# Mutating an antibody Fv against a DUF3253 domain-containing protein

Target, from Methylovirgula sp. 4M-Z18: MDDILIAMCADVGAEKTIDPIAAAKAAGEARGGDELAWRSLLTEVRQTAVGLARQGKLVIYRKGKPADPDDFRGVYRIGLPRSE

Starting Fv: VH: QVQLTESGPGLVAPSQSLSITCTVSGFSLTSSMIHWVRQPPGKGLEWLVVIYQNGEKSYNSALKSRLSISKDNSKSQVFLKMNSLQTDDTAMYYCARDTNMDYWGQGTTLTVSS VL: DIELTQSPATLSVTPGDSVSLSCRASQSVFKVLHWYQQKSHESPRLLIKYATTLVSGIPSRFSGSGSGTDFTLSINSVETEDFGMYFCQQDLSSTVTFGGGTKLEIK

Antibody residues are marked HC (heavy chain) or LC (light chain) and numbered sequentially along each chain; unmarked residues belong to the target. All complexes here are computer models, and all outcomes are predictions rather than measurements.

The site has two parts. The heavy chain, mainly through CDR-H2, meets A53, R54 and Q55 at the end of a helix, along with G56 and K57 in the following loop. The light chain covers D3, I6, A7 and A10 on another helix, plus the loop residue L80. Each round mutates the working design, the best so far, and is compared with it.

## Round 1: HC N54I, HC E56L, LC K49M

Q: What happens when these polar CDR-H2 and framework residues turn hydrophobic?

A: A large loss is predicted, and the variant cannot be placed reliably on the target. HC N54 lies against R54, HC E56 hydrogen-bonds to Q55, and LC K49 grazes S83. Leucine's side chain cannot make that hydrogen bond, which may contribute.

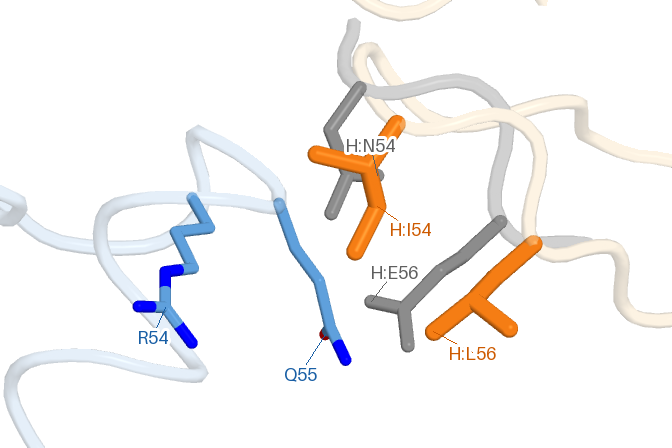
HC N54I and HC E56L beside R54 and Q55, with old side chains gray, new ones orange and target residues blue. Dashes in these pictures mark polar contacts in a single prediction; the text follows the consensus of the predictions, so the two can differ.

## Round 2: HC Y52F, HC Q53K, HC T99F, LC Y50M

Q: How does changing CDR-H2, CDR-H3 and CDR-L2 together turn out?

A: This is predicted to destabilize the complex greatly, leaving no trustworthy binding arrangement. The original residues span the site: HC Y52, HC Q53 and HC T99 meet the stretch from A53 to K57, while LC Y50 covers A10 and L80. No single mutation can be blamed.

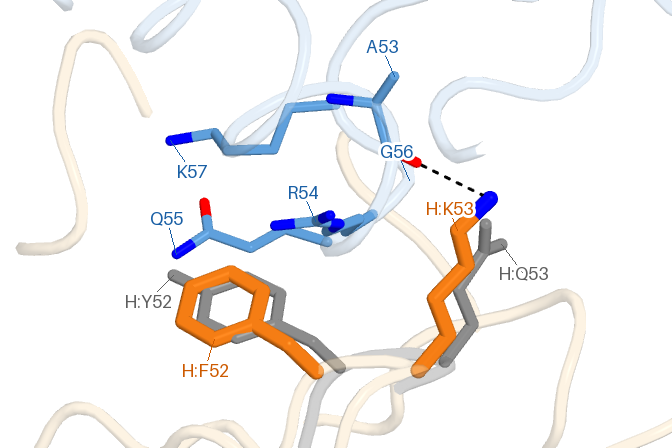
HC Q53K and HC Y52F with target residues A53 through K57.

## Round 3: HC Q53R

Q: What does arginine do in place of this CDR-H2 glutamine?

A: It is predicted to stabilize the complex, and it joins the working design. Like glutamine, it rests against Q55 and G56 and keeps a backbone-to-backbone hydrogen bond with Q55. A hydrogen bond to the A53 backbone disappears, as does HC T99's packing against K57, so the contacts do not explain the gain. A positive charge may suit the exposed carbonyls at a helix end.

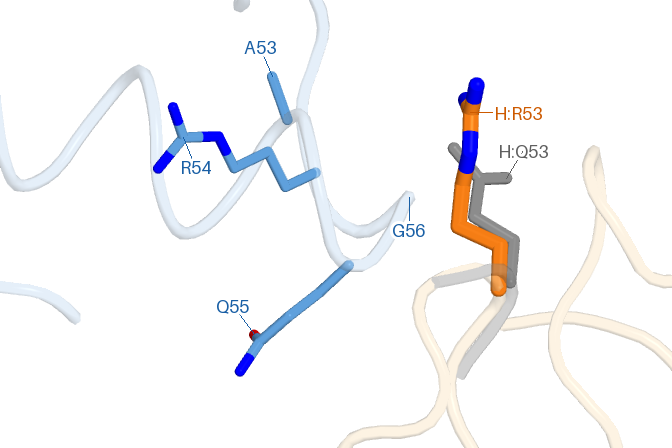
HC Q53R with A53, R54, Q55 and G56.

## Round 4: HC R97F, LC Y50W, LC D91L

Q: What follows from phenylalanine in CDR-H3, tryptophan in CDR-L2 and leucine in CDR-L3?

A: The result is a predicted loss. LC W50 covers A10 and L80 as tyrosine does, LC L91 gives up a faint contact with K57, and HC position 97 has no lasting target contact either way. New hydrogen bonds join HC Y52 to K57 and HC T99 to the G56 backbone, so the contacts leave the loss unexplained.

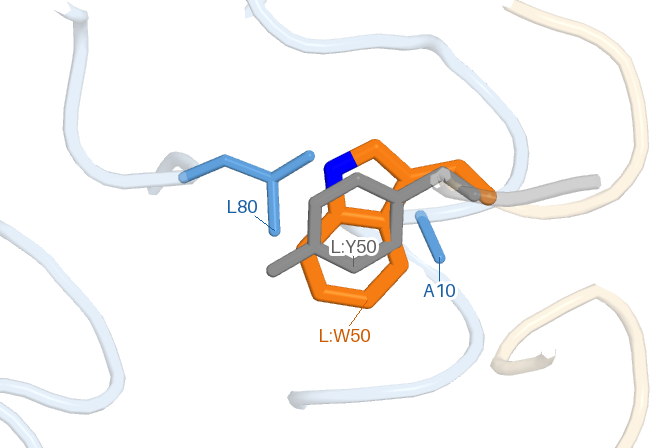
LC Y50W with A10 and L80.

## Round 5: HC Y52P

Q: How does proline fare at this CDR-H2 position?

A: It brings a large predicted loss, with no dependable placement. Tyrosine lays its ring against Q55 and K57. Proline lacks that reach and restricts the backbone, possibly disturbing the neighboring HC R53 as well.

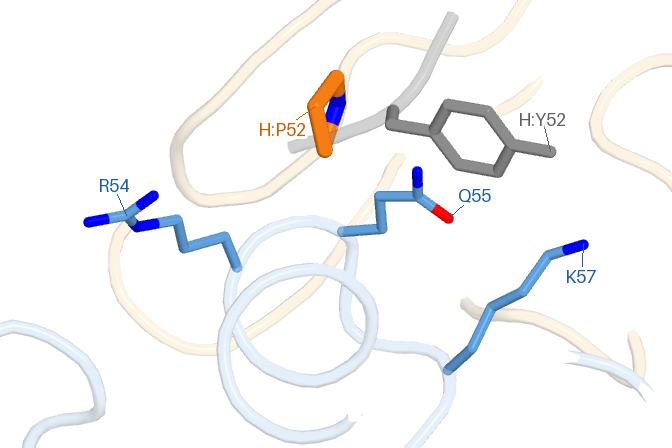
HC Y52P with R54, Q55 and K57.

## Round 6: HC R53Y, HC N54T, LC F30Y, LC V32H

Q: What happens when CDR-H2 and CDR-L1 change together?

A: The complex is predicted to be far less stable, and its geometry becomes uncertain. In the working design, HC R53 and HC N54 meet R54 through G56, while LC F30 touches A7 and LC V32 touches I6. Added polarity may suit those nonpolar helix residues poorly, though the heavy-chain mutations could equally be responsible.

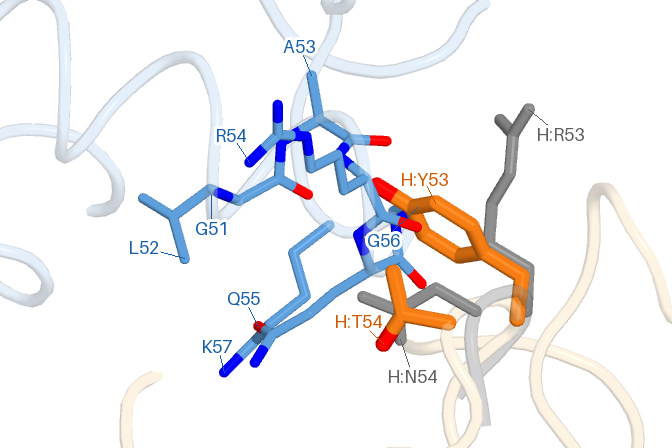
HC R53Y and HC N54T, overlaid on the working design's pose, with G51 through K57.

## Round 7: HC M33I, HC R53I, HC N54D, HC N100F

Q: What comes of mutating all the heavy-chain CDRs at once?

A: A large predicted loss follows, without a credible docked structure. HC M33 lies against G56 and K57, beside the contacts of HC R53 and HC N54; HC N100 has no stable partner. Branched isoleucines may fit this turn less well than flexible methionine and arginine, but neither is tested alone.

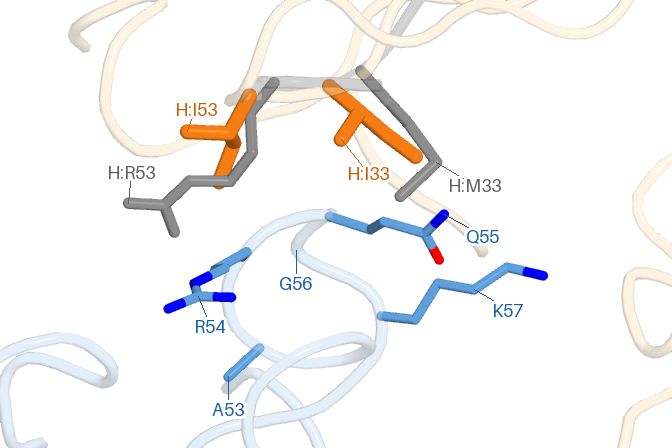
HC R53I and HC M33I with A53 through K57.

## Round 8: HC D102A, LC K49T, LC D91G

Q: What is the effect of shrinking these charged residues in CDR-H3, the framework and CDR-L3?

A: Together they give a predicted gain, and all enter the working design. None of the new residues holds a steady target contact. LC K49's hydrogen bond to S83, present by this stage, is lost along with LC D91's light touch on K57, while HC Y52 gains a hydrogen bond to K57. That bond also appears in round 4, so it cannot guarantee a gain. The benefit may come indirectly from loop shape or charge.

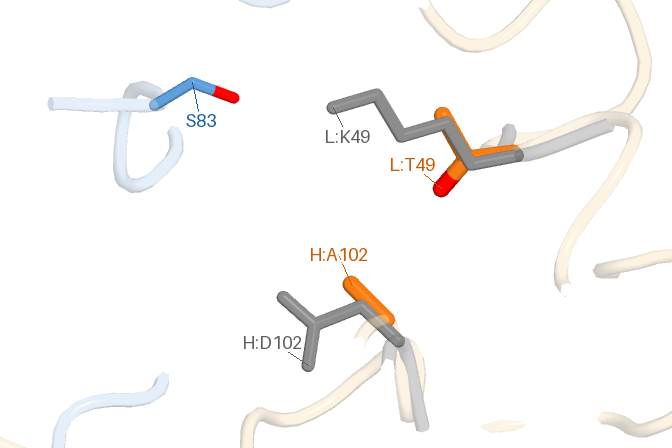
LC K49T and HC D102A, with S83 drawn.

## Round 9: LC Y50H

Q: How does histidine compare with tyrosine in CDR-L2?

A: The swap is predicted to destabilize the complex. Histidine still meets A10 and L80, but its smaller, more polar ring probably covers these nonpolar residues less well.

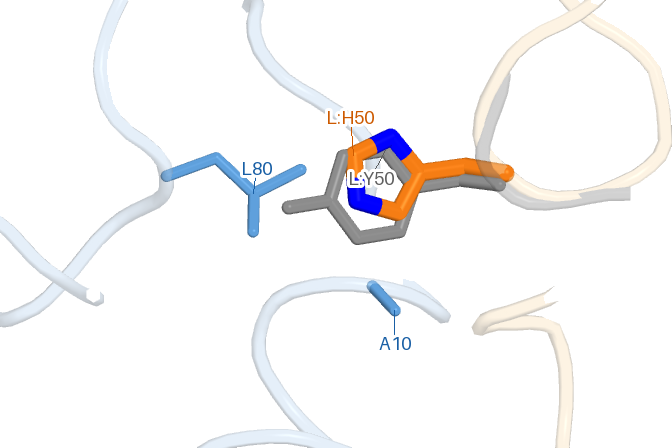
LC Y50H with A10 and L80.

## Round 10: HC Y52W, HC R53Y, LC V32I, LC L92T

Q: What do larger rings in CDR-H2 do alongside these light-chain swaps?

A: The prediction is a large loss, with no well-defined complex. HC Y52 hydrogen-bonds to K57, and HC R53 now has a hydrogen bond to the A53 backbone; bulkier rings may disrupt both. The light-chain mutations also alter the cover that LC V32 gives I6 and LC L92 gives D3 and I6.

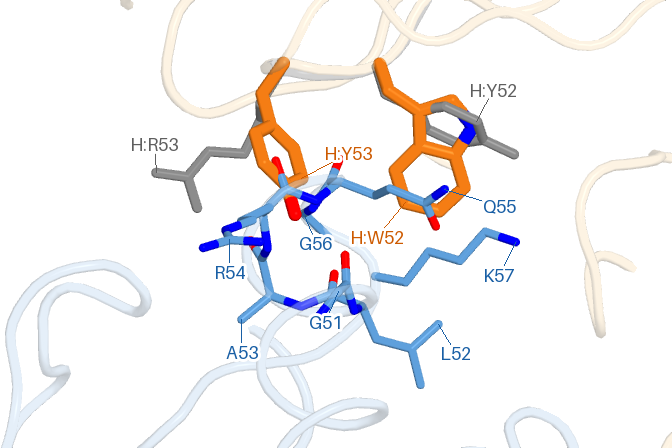
HC R53Y and HC Y52W, overlaid on the working design's pose, with G51 through K57.

## Round 11: HC T99Y, LC V32A, LC Y50W

Q: What results from enlarging side chains in CDR-H3 and CDR-L2 while trimming one in CDR-L1?

A: These are predicted to destabilize the complex severely. HC Y99 packs against K57, which threonine only brushes. LC A32 loses valine's contact with I6, while LC W50 reaches I6 as well as A10 and L80. Tryptophan may be an imperfect substitute for valine's fit, though the mutations' effects cannot be separated.

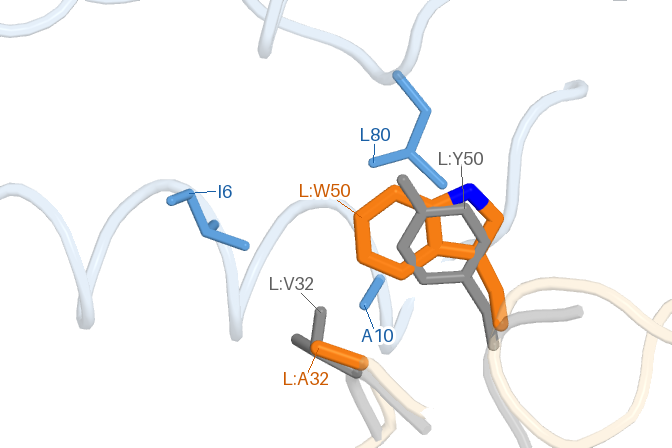
LC Y50W and LC V32A with I6, A10 and L80.

## Round 12: HC R97L, LC F30Y, LC Y50H, LC S94L

Q: How does this mix of leucines and altered rings perform?

A: It yields a large predicted loss and an unreliable placement. HC R97 skims E84 and LC S94 skims K57, whereas LC F30 and LC Y50 sit against A7, A10 and L80. LC Y50H is already a predicted loss alone, and the other mutations apparently deepen it.

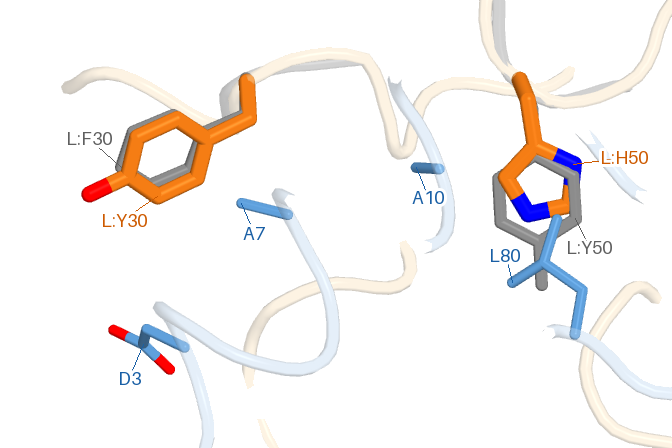
LC Y50H and LC F30Y, overlaid on the working design's pose, with D3, A7, A10 and L80.

## Round 13: HC Y52R, HC R53N, LC V32L, LC Y50W

Q: What if the CDR-H2 arginine shifts back one position while light-chain side chains grow?

A: A large loss is predicted, and no convincing arrangement emerges. HC R52 would put a positive charge near K57, tyrosine's hydrogen-bond partner, and HC N53 has less reach along Q55 and G56. The larger light-chain residues might also crowd I6, A10 and L80.

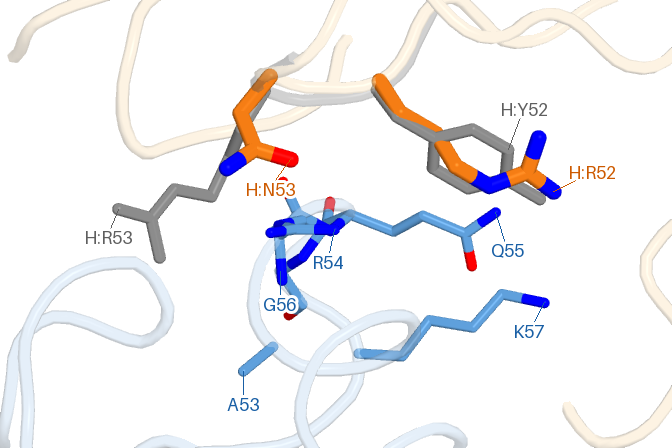
HC R53N and HC Y52R, overlaid on the working design's pose, with A53 through K57.

## Round 14: HC R53H

Q: What does histidine alone do at this CDR-H2 position?

A: It is predicted to destabilize the complex greatly. The backbone hydrogen bond with Q55 and the packing against Q55 and G56 remain, but the bond to A53 goes. That bond is also absent after round 3's gain, so it hardly explains the whole loss. A short, mostly neutral ring may fit worse than a long, flexible cation.

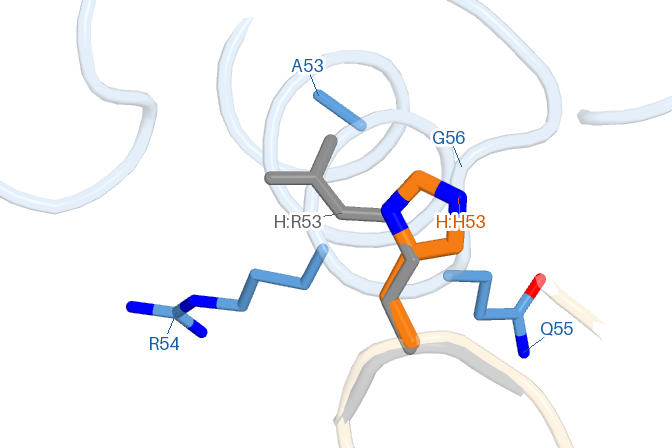
HC R53H with A53, R54, Q55 and G56.

## Round 15: LC Y50F

Q: What happens when the CDR-L2 tyrosine loses its hydroxyl?

A: The outcome is a predicted loss. Phenylalanine keeps the contacts with A10 and L80, so these do not account for it. Taken with round 9, this suggests that the whole phenol group matters, although no target hydrogen bond is seen for its hydroxyl.

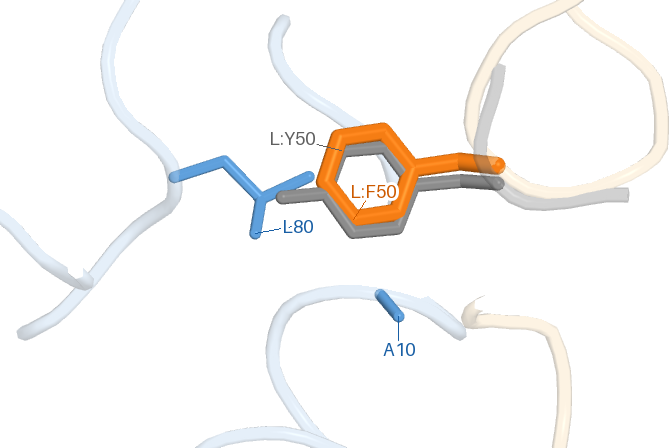
LC Y50F with A10 and L80.

## Round 16: HC D98G, HC T99V, HC Y103R, LC T49K

Q: What comes of reworking CDR-H3 and restoring the framework lysine?

A: The set is predicted to stabilize the complex and is carried into the working design. HC T99's glancing contacts with G56 and K57 give way to a hydrogen bond from the HC V99 backbone to E84, which HC G98 also brushes. HC R103 and LC K49 make no persistent target contact. Removing an aspartate and adding positive charge may ease the approach to acidic E84, but no mutation can take individual credit.

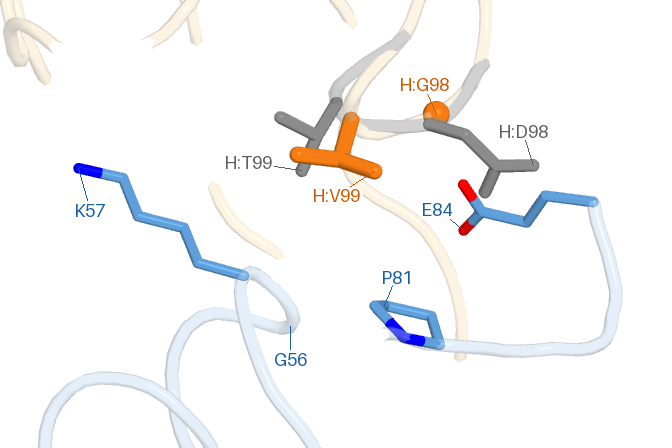
HC T99V and HC D98G with G56, K57, P81 and E84.

## Round 17: HC Y52T, HC R53S, HC N54S

Q: How do small hydroxyl-bearing residues fare across CDR-H2?

A: They produce a large predicted loss, leaving the antibody's position unresolved. The original residues line R54 through K57, and the shorter side chains probably cannot preserve that surface or tyrosine's hydrogen bond to K57.

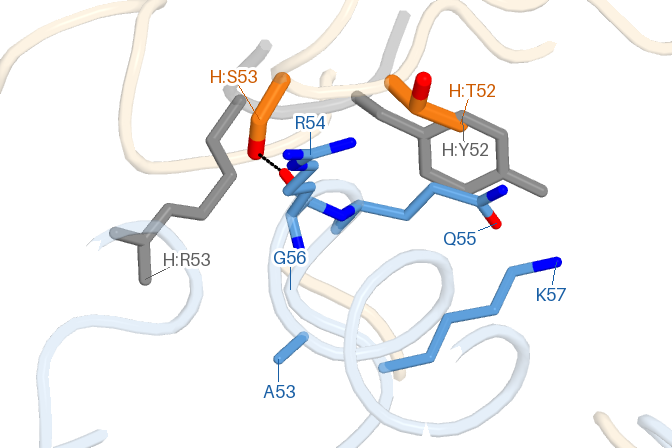
HC R53S and HC Y52T with A53 through K57.

## Round 18: HC S32T, HC E56R, HC N100D, LC Y50T

Q: What do new threonines and altered heavy-chain charges achieve?

A: They are predicted to destabilize the complex sharply. HC R56 only grazes Q55, where glutamate forms a hydrogen bond, and LC T50 keeps A10 but loses L80. HC positions 32 and 100 lose their faint contacts with E84, and HC V99 loses its hydrogen bond there, perhaps because HC D100 repels E84. New packing of HC R53 against R54, HC V99 against P81 and LC K31 against D11 apparently does not compensate.

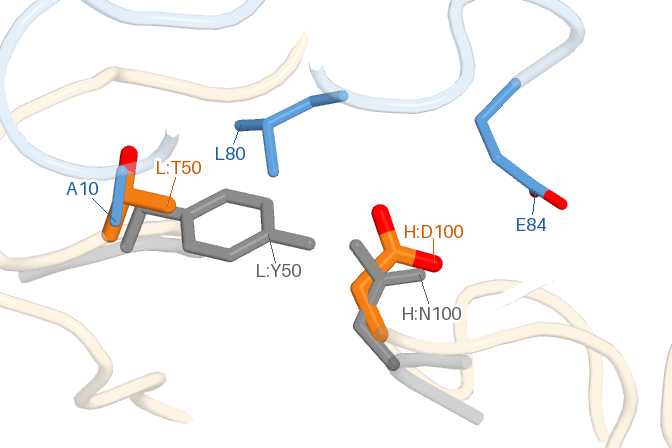
LC Y50T and HC N100D with A10, L80 and E84.

## The final design

The best design is the one from round 16: VH: QVQLTESGPGLVAPSQSLSITCTVSGFSLTSSMIHWVRQPPGKGLEWLVVIYRNGEKSYNSALKSRLSISKDNSKSQVFLKMNSLQTDDTAMYYCARGVNMARWGQGTTLTVSS VL: DIELTQSPATLSVTPGDSVSLSCRASQSVFKVLHWYQQKSHESPRLLIKYATTLVSGIPSRFSGSGSGTDFTLSINSVETEDFGMYFCQQGLSSTVTFGGGTKLEIK

It carries HC Q53R, HC D98G, HC T99V, HC D102A, HC Y103R and LC D91G. Its interface is modeled with confidence, and it represents a large predicted gain over the start.

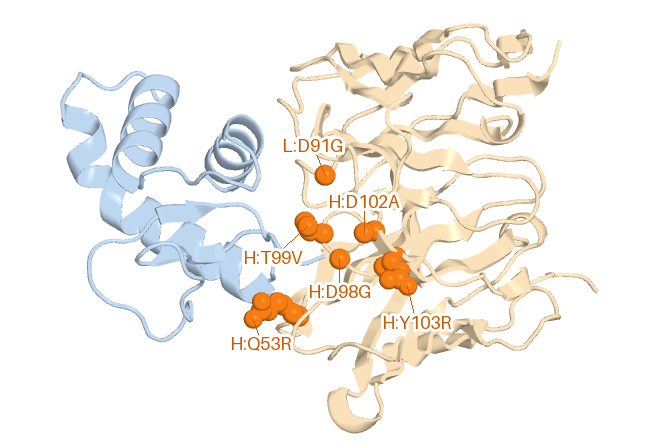
The whole final complex, with the target pale blue, the binder pale orange and side chains that differ from the start as orange spheres.

## What this target wants from a binder

Along R54 through K57, the predictions favor tyrosine at HC 52, for its ring and its hydrogen bond to K57, and arginine at HC 53, which outperforms glutamine and histidine. HC M33, HC N54 and HC E56 complete this surface with flexible packing and polar contacts, although none is mutated alone.

Over I6, A7, A10 and L80, they favor tyrosine at LC 50 above histidine or phenylalanine. The nonpolar LC F30, LC V32 and LC L92 are worth retaining too, on the weaker evidence of combined mutations.

Near E84, the favored CDR-H3 has fewer acidic residues and offers a backbone hydrogen bond from HC 99, though this also rests on grouped changes.

The predictions argue against proline at HC 52, histidine at HC 53, and replacing several established contact residues at once. New contacts alone do not ensure a predicted gain.